Swapping side chains on a nanobody against an archaeal ABM domain-containing protein

How does a binder fit a surface where greasy side chains, exposed backbone and charges of both signs lie close together? This site on an archaeal ABM domain-containing protein poses that problem across strands, helices and loops. The structures and binding effects described here, however plausible, are computed predictions rather than measurements.

Target sequence: MNSVKDSLWLETVVCSARKGVDARLERMLEARQEMRRRTEGCVRAWVSRSMDGQPMFLLQAIYEDQESWHRSAKRVADELDSRDGGIETLLGGPPLVGIFSLDPSNLDLGKA

Starting nanobody: EVQLQESGGGLVQAGGSLRLSCAASGSISDFLQIGWYRQAPGKQREVVAVITLEGTKWYVDSVKGRFTISRDNAKNTVYLQMNSLKPEDTAVYYCNVRILSSSGKSEWGKGTLVTVSS

In silico complex, binder last:
């Protein structure tokens, strides 16, 4: 039996900014990832910007389990979106979201 | 399997409001992304609004400020509140979900007709 509970959970979001707001979107995305990094059960979280000049961002976060993923989502909604209105007015298109299993051995999480 | 049932469509005069509902047989907290799409006669289906598991929302420009997507996890329901309706909003409206499943399939509802008279 393959135990999904032994795998890490990798959340991936691709989104793009409307014309003229890419720097603001990037700052708001980084604030969300900083909150995720401080939330119990989030292993890592970061934002990457497309290198081809497009106002496109890649968000990735790694969680210990599904509960940790939902906990982070709820915290961002409750503490940031309620405060700043969320990122939705800045998006140039629908976000693409994926959630993936991740073998811990693919990350240098422990000691050599 | 996930099954979706849209409701709330109908005939309304321009400037009016409708609230569409999409009831799901499974928990919507297990969905990665839920969207409302529409297809006018003779046109391709287009995305209208999206909400992600985390609550991030997106709207096509033609409906911004007029339409609001929301969900109620306790009722397994996603809503599209449509205000200030225009004849151009006339279409069959569909909900679609992307789910956590090995099949990777998106699921579609059967659609609900919205007609906006001028």
């Amino acid at each position: 039996m393959n135990s999904v509970k032994d795998s890490l959970w990798l959340e991936t979001v691709v989104c793009s900014a409307r014309k003229g707001v890419d720097a603001r979107l990037e700052r708001m995305l980084e604030a969300r990832q900083e909150m995720r990094r401080r939330t119990e059960g989030c292993v890592r979280a970061w934002v990457s910007r497309s290198m081809d000049g497009q106002p496109m961002f890649l968000l990735q976060a790694i969680y210990e389990d599904q509960e940790s993923w939902h906990r982070s989502a709820k915290r961002v909604a409750d503490e940031l979106d309620s405060r700043d209105g969320g990122i939705e007015t800045l998006l140039g298109g629908p976000p693409l979201v994926g959630i993936f299993s991740l073998d811990p051995s693919n990350l240098d999480l422990g000691k050599a | 399997e996930v099954q979706l049932q849209e409701s709330g469509g109908g005939l309304v005069q321009a400037g009016g409001s409708l609230r569409l509902s999409c009831a799901a047989s499974g928990s919507i907290s297990d969905f990665l992304q839920i969207g409302w799409y529409r297809q006018a006669p003779g046109k391709q289906r287009e995305v209208v609004a999206v909400i992600t598991l985390e609550g991030t929302k997106w709207y096509v420009d033609s409906v911004k400020g007029r339409f609001t997507i929301s969900r109620d996890n306790a009722k397994n329901t996603v809503y599209l509140q449509m205000n200030s309706l225009k004849p151009e909003d006339t279409a069959v409206y569909y909900c679609n979900v992307r789910i956590l499943s090995s099949s990777g399939k998106s699921e579609w509802g059967k659609g609900t007709l919205v007609t906006v008279s001028s």

Residues are numbered sequentially along each chain, not by an antibody scheme. Each step alters the working design, the best nanobody so far, and is judged against it.

In the binder's CDR2 loop, Glu54 forms a salt bridge with target Arg36 and rests on Ala73, but lies near the target's like-charged Glu11. What is the verdict on E54D? Neutral, by prediction, so Glu54 stays. Aspartate only grazes the target, and binder Leu100 loses contact with target Ile99. Relief from repulsion may offset the lost salt bridge.

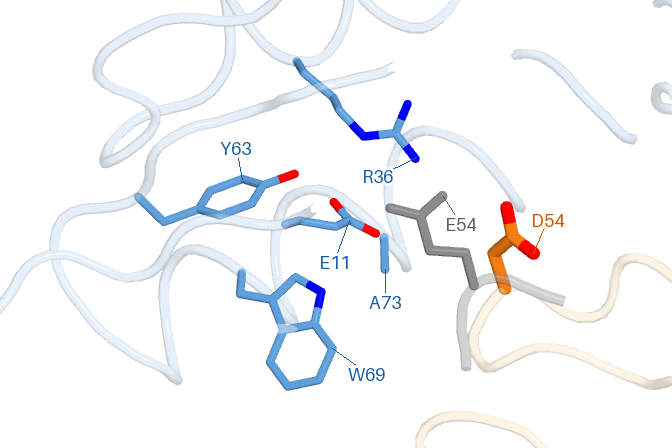
E54D, with the old side chain gray, the new one orange, and target residues including Glu11, Arg36 and Ala73 blue. Here and below, any dashes link polar atoms that lie close in one sampled model; some don't hold up in repeat predictions, and the text doesn't count them.

Gln33 in CDR1 hydrogen-bonds to the backbone of target Pro95. Does Q33W damage binding? It does; predicted binding suffers, and the swap is dropped. No reliable bound structure emerges, but a rigid indole may be unable to fit here and reproduce glutamine's bond.

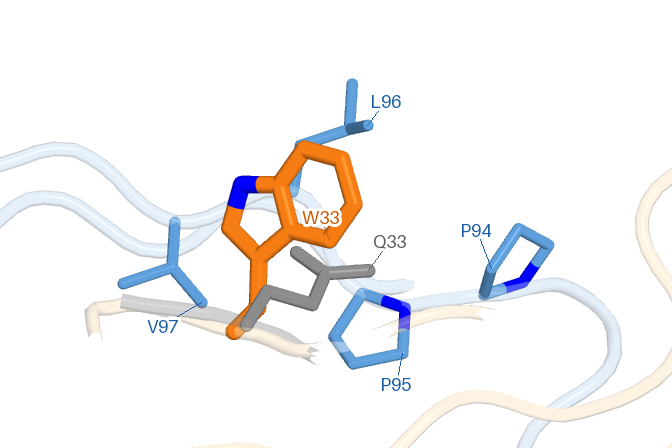
Q33W beside target Pro94, Pro95, Leu96 and Val97.

Suppose E54K reverses the charge facing target Arg36 and Glu11. Would the nanobody become a poorer binder? Yes, it is predicted to be poorer, and glutamate remains. The complex cannot be modelled confidently. Lysine might suit Glu11, but it presumably turns attraction to Arg36 into repulsion.

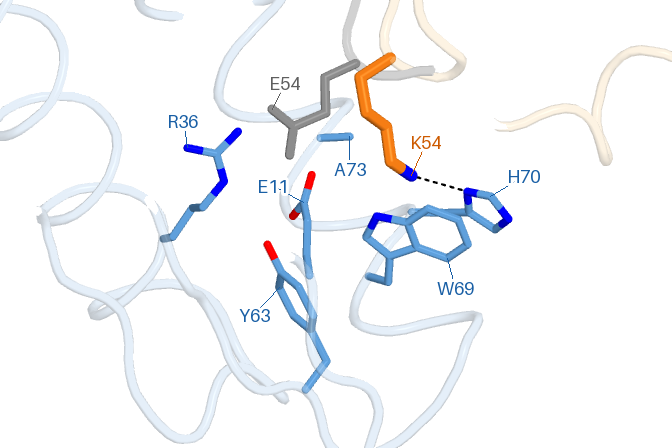
E54K near target Glu11, Arg36 and Ala73.

Is there any binding penalty from E54W, which puts a large aromatic in place of the same acid beside target Arg36 and Ala73? Yes, a predicted penalty, so it is set aside. Its placement is uncertain, though tryptophan cannot form the salt bridge and may crowd the site.

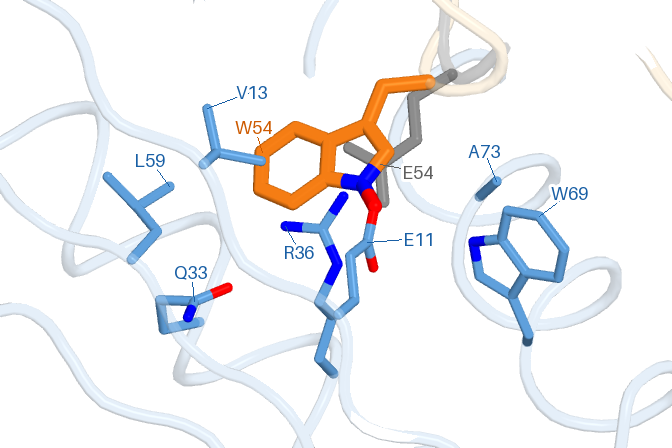
E54W among target Glu11, Val13, Arg36 and Trp69.

Thr56 in CDR2 touches target Ile87, while Leu100 in CDR3 lies against target Trp69 and Ile99. What would you expect T56F and L100I together to do to binding? Probably weaken it, according to the prediction, and neither is kept. Without a dependable structure, either the added ring or the shifted branch could be responsible.

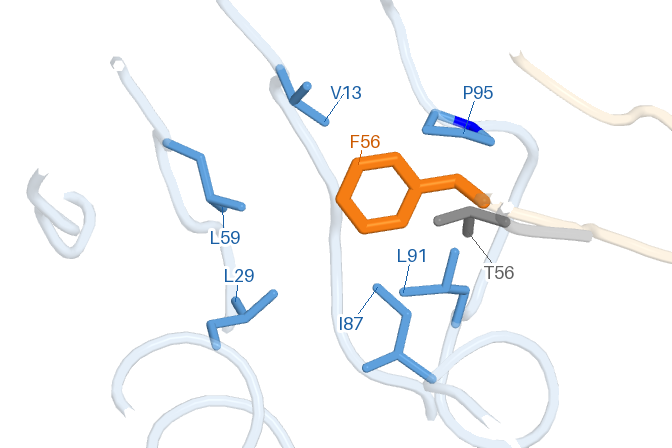
T56F near target Ile87, Leu91 and Pro95.

In CDR2, Lys57 touches target Glu88. Its neighbor Trp58 covers the target loop from Leu91 to Pro94 and hydrogen-bonds to the backbone of Gly93. What is the verdict on K57I with W58F? Detrimental, as computed, and both are discarded. No clear binding arrangement emerges. Phenylalanine lacks tryptophan's breadth and ring NH, a plausible cost, but losing lysine could matter too.

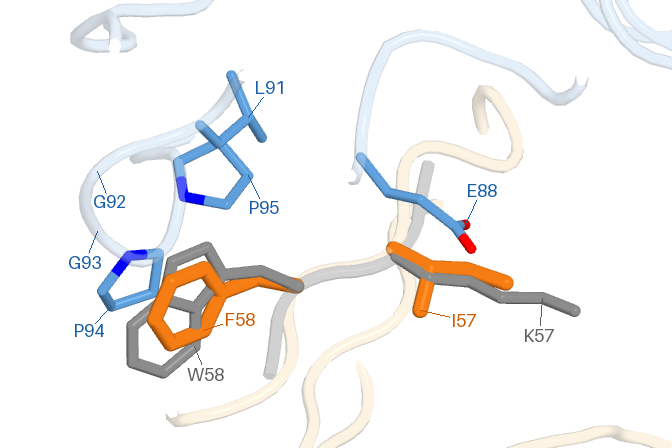
K57I and W58F beside target Glu88 and the loop from Leu91 to Pro95.

Does T56A, which trims the threonine resting on target Ile87, harm binding? It does; modelled binding suffers, so threonine stays. The geometry is unresolved, but alanine may be too short to maintain that contact.

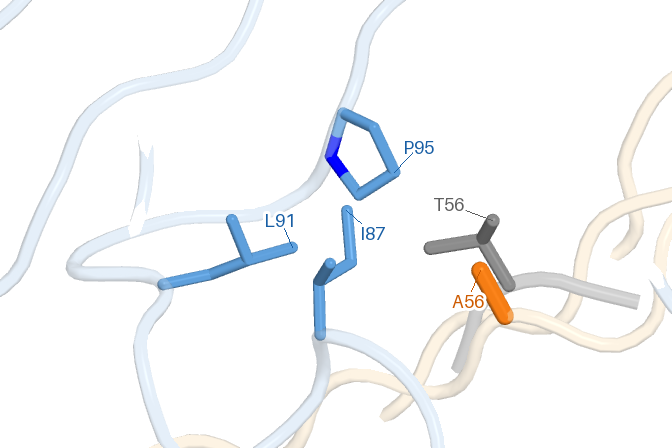
T56A with target Ile87, Leu91 and Pro95.

Ser29 in CDR1 only brushes target His70. Suppose S29E is present: would this be a poorer binder? No, a better one by prediction, and S29E enters the working design. Glutamate merely skims target Gln66, and binder Thr52 loses its contact with target Val97. The contacts do not explain the gain.

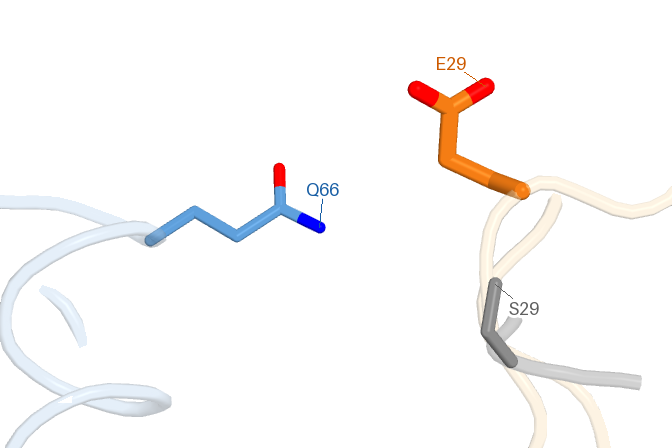
S29E near target Gln66, with the old binder laid onto the new pose.

Leu32 in CDR1 sits against target Trp69 and Ile99. Any penalty from L32I? None; it is a predicted bonus and is carried forward. Isoleucine keeps Ile99 and exchanges Trp69 for target Val97. Binder Gln33 also gains packing against Val97, as does binder Leu53 against target His70. Branching nearer the backbone seems to suit this hydrophobic strand.

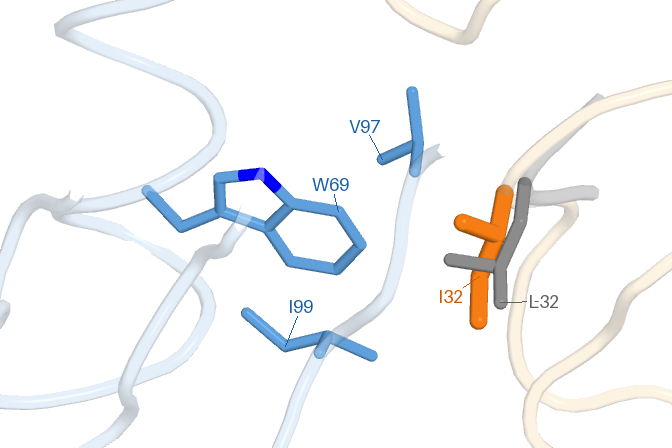
L32I with target Trp69, Val97 and Ile99.

Asp30 in CDR1 now hydrogen-bonds to target Gln66 and His70 and leans on Trp69 in the same helix. What should D30Y do to binding, if anything? The prediction is that it weakens it, so aspartate stays. Tyrosine touches His70 but makes neither bond. Binder Gln33 loses its packing and backbone bond with target Val97, although binder Leu100 reaches Gln66. Extra bulk apparently cannot replace the polar contacts.

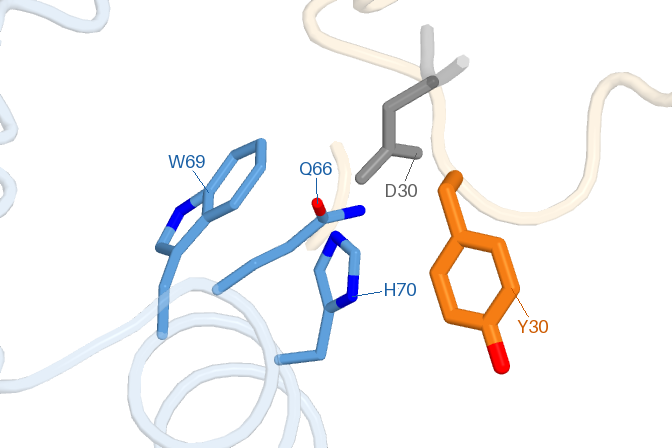
D30Y facing target Gln66, Trp69 and His70.

Binder Glu54 still pairs with target Arg36, touches Ala73 and lies near Glu11. What is the verdict on E54D in this updated design? Neutral again in the prediction, and it is not adopted. This time aspartate keeps both the salt bridge and Ala73 while avoiding Glu11, and binder Leu53 also reaches Ala73. Either acid appears adequate.

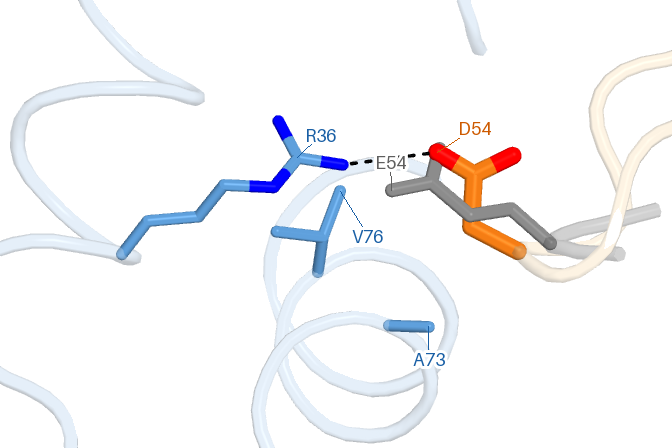
E54D with target Arg36, Ala73 and Val76.

Leu53 in CDR2 lies on target Trp69 and His70. Does L53F damage binding? It doesn't; predicted binding improves, and the working design takes it up. Phenylalanine holds both contacts and extends to target Ala73, suggesting that a broad ring covers this helix better. Binder Lys57 gains a backbone hydrogen bond to target Glu88, and binder Trp58 reaches target Pro95. In exchange, binder Gln33 and Leu100 lose packing contacts.

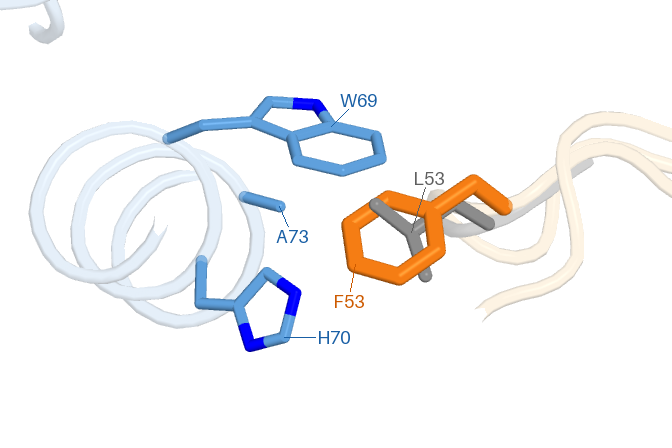
L53F against target Trp69, His70 and Ala73.

Suppose D30T replaces the aspartate bonded to target Gln66 and His70. Would binding be poorer? Yes, it is computed to be poorer, and Asp30 is retained. Threonine touches target Trp69 and still bonds to His70, but not to Gln66. Binder Gln33 loses its bond to the backbone of target Val97, while binder Leu100 regains target Ile99. As with tyrosine, the likely cost is failing to bridge both polar partners.

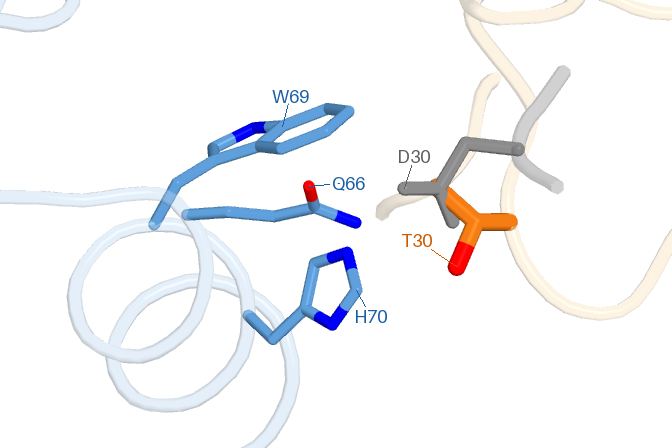
D30T beside target Gln66, Trp69 and His70.

Binder Thr56 now only skirts target Ile87, Glu88 and Leu91, while Arg98 in CDR3 hydrogen-bonds to the backbone of target Val97. Any penalty from T56Y with R98M? Yes, a large predicted one, and both are rejected. There is no trustworthy structure to inspect. Tyrosine may be too bulky, and methionine's side chain cannot donate a hydrogen bond, but their effects cannot be separated.

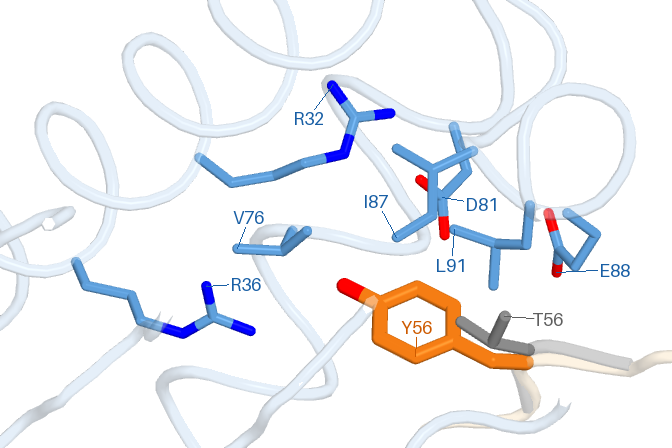
T56Y among target Arg36, Ile87, Glu88 and Leu91.

Binder Phe53 spans target Trp69, His70 and Ala73, and binder Lys57 bonds through its backbone to target Glu88. What would you expect from F53T with K57R? Probably weaker binding, as modelled, so the working design is unchanged. Arginine forms a salt bridge with Glu88, but threonine reaches only Trp69. The new charge pair seemingly fails to repay the lost helix coverage.

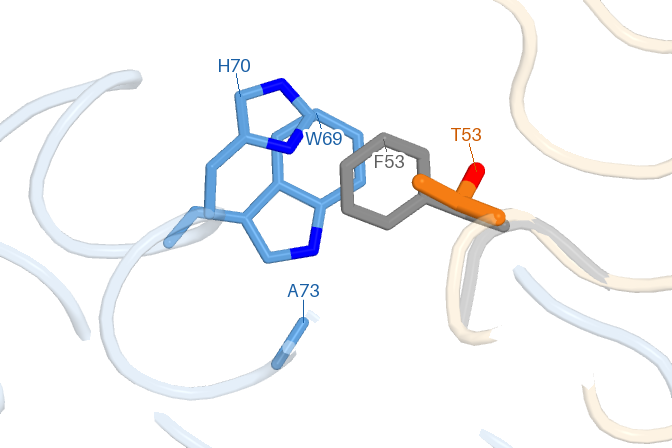
F53T with target Trp69, His70 and Ala73.

Binder Ile32 contacts target Val97 and Ile99, and binder Arg98 bonds to the backbone of that strand. What is the verdict on I32L with R98T? Detrimental by prediction, and neither goes forward. Leucine returns to target Trp69 and Ile99, threonine finds no lasting contact, and binder Trp58 slips off target Pro95. Undoing an earlier gain and removing a hydrogen bond may both contribute.

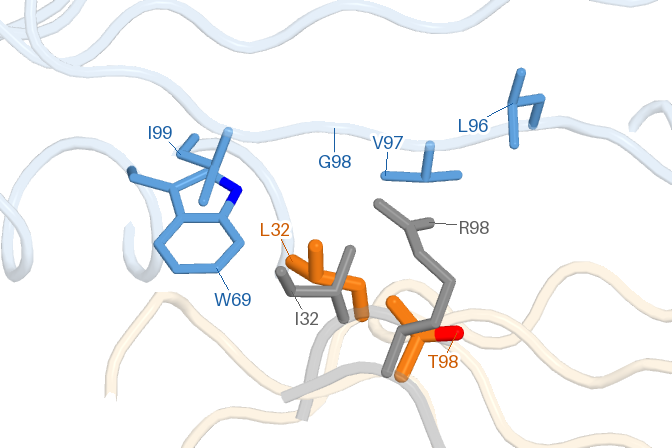
I32L and R98T near target Trp69, Val97 and Ile99.

Thr52 in CDR2 rests on target Pro95 and Val97, while binder Glu54 remains near target Arg36, Ala73 and Glu11. Do T52I and E54D together damage binding? They don't; predicted binding improves, and both are kept. Isoleucine adds target Val13 to threonine's contacts, and aspartate holds Arg36 and Ala73 while staying clear of Glu11. Binder Phe53 gains Glu11 and Val13 but leaves target His70. Binder Gln33 trades its bonds to the target backbone for packing on Val97. Since E54D alone is neutral in earlier steps, fuller hydrophobic packing by isoleucine is a reasonable inference, though T52I is never tried alone.

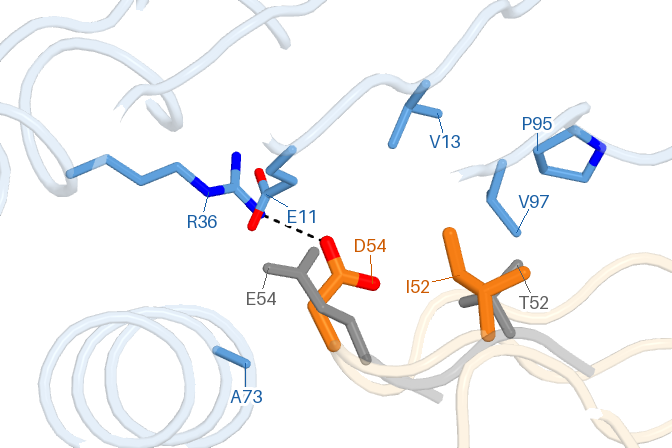
T52I and E54D among target Glu11, Val13, Arg36, Pro95 and Val97.

Binder Leu100 now touches target Trp9, Gln66, Trp69 and Ile99. Suppose L100A shortens it: would the binder be poorer? No, it is predicted to be about as good as before, and leucine stays. Alanine keeps both tryptophan contacts and bonds through its backbone to Gln66, which may compensate for the lost packing.

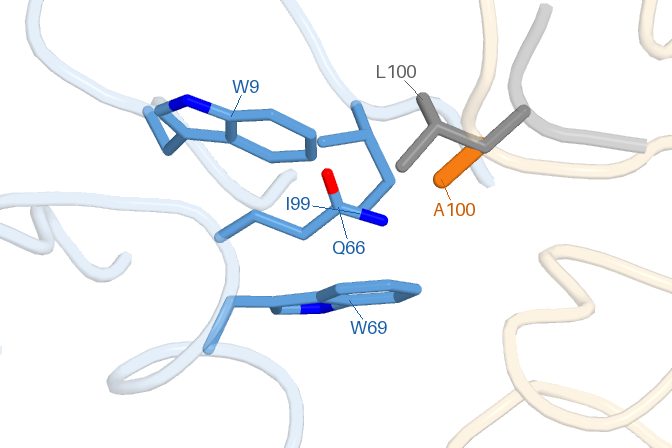
L100A with target Trp9, Gln66, Trp69 and Ile99.

The best design overall carries S29E, L32I, T52I, L53F and E54D. It is predicted to bind far better than the starting nanobody, with a confidently modelled interface.

Final sequence: EVQLQESGGGLVQAGGSLRLSCAASGSIEDFIQIGWYRQAPGKQREVVAVIIFDGTKWYVDSVKGRFTISRDNAKNTVYLQMNSLKPEDTAVYYCNVRILSSSGKSEWGKGTLVTVSS

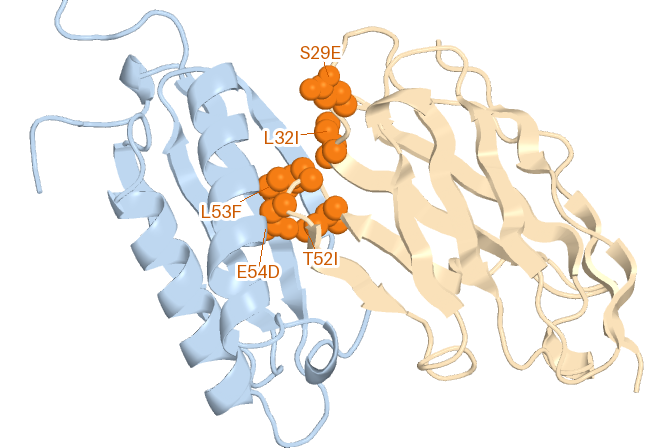
The final complex, with the target pale blue, the binder pale orange and side chains that differ from the start as orange spheres.

The predictions favor hydrophobic coverage of the target surface formed by Val13, Trp69, Pro95, Val97 and Ile99. On the binder, that means isoleucine at 32, phenylalanine at 53 and probably isoleucine at 52. Position 100 accepts either leucine or alanine, and glutamate is favored over serine at 29 for no evident structural reason.

Around that patch, they favor matched polar partners: binder Asp30 for target Gln66 and His70, and either acid at binder position 54 for target Arg36. Binder Trp58 and Arg98 bond to the target backbone and look worth preserving, though each is changed only alongside another swap. Threonine at 56 fares better than alanine and better than either pair containing an aromatic there. The changes to avoid, by these predictions, are lysine or tryptophan at 54, tryptophan at 33, tyrosine or threonine at 30, and giving up the ring at 53 in exchange for a salt bridge at 57.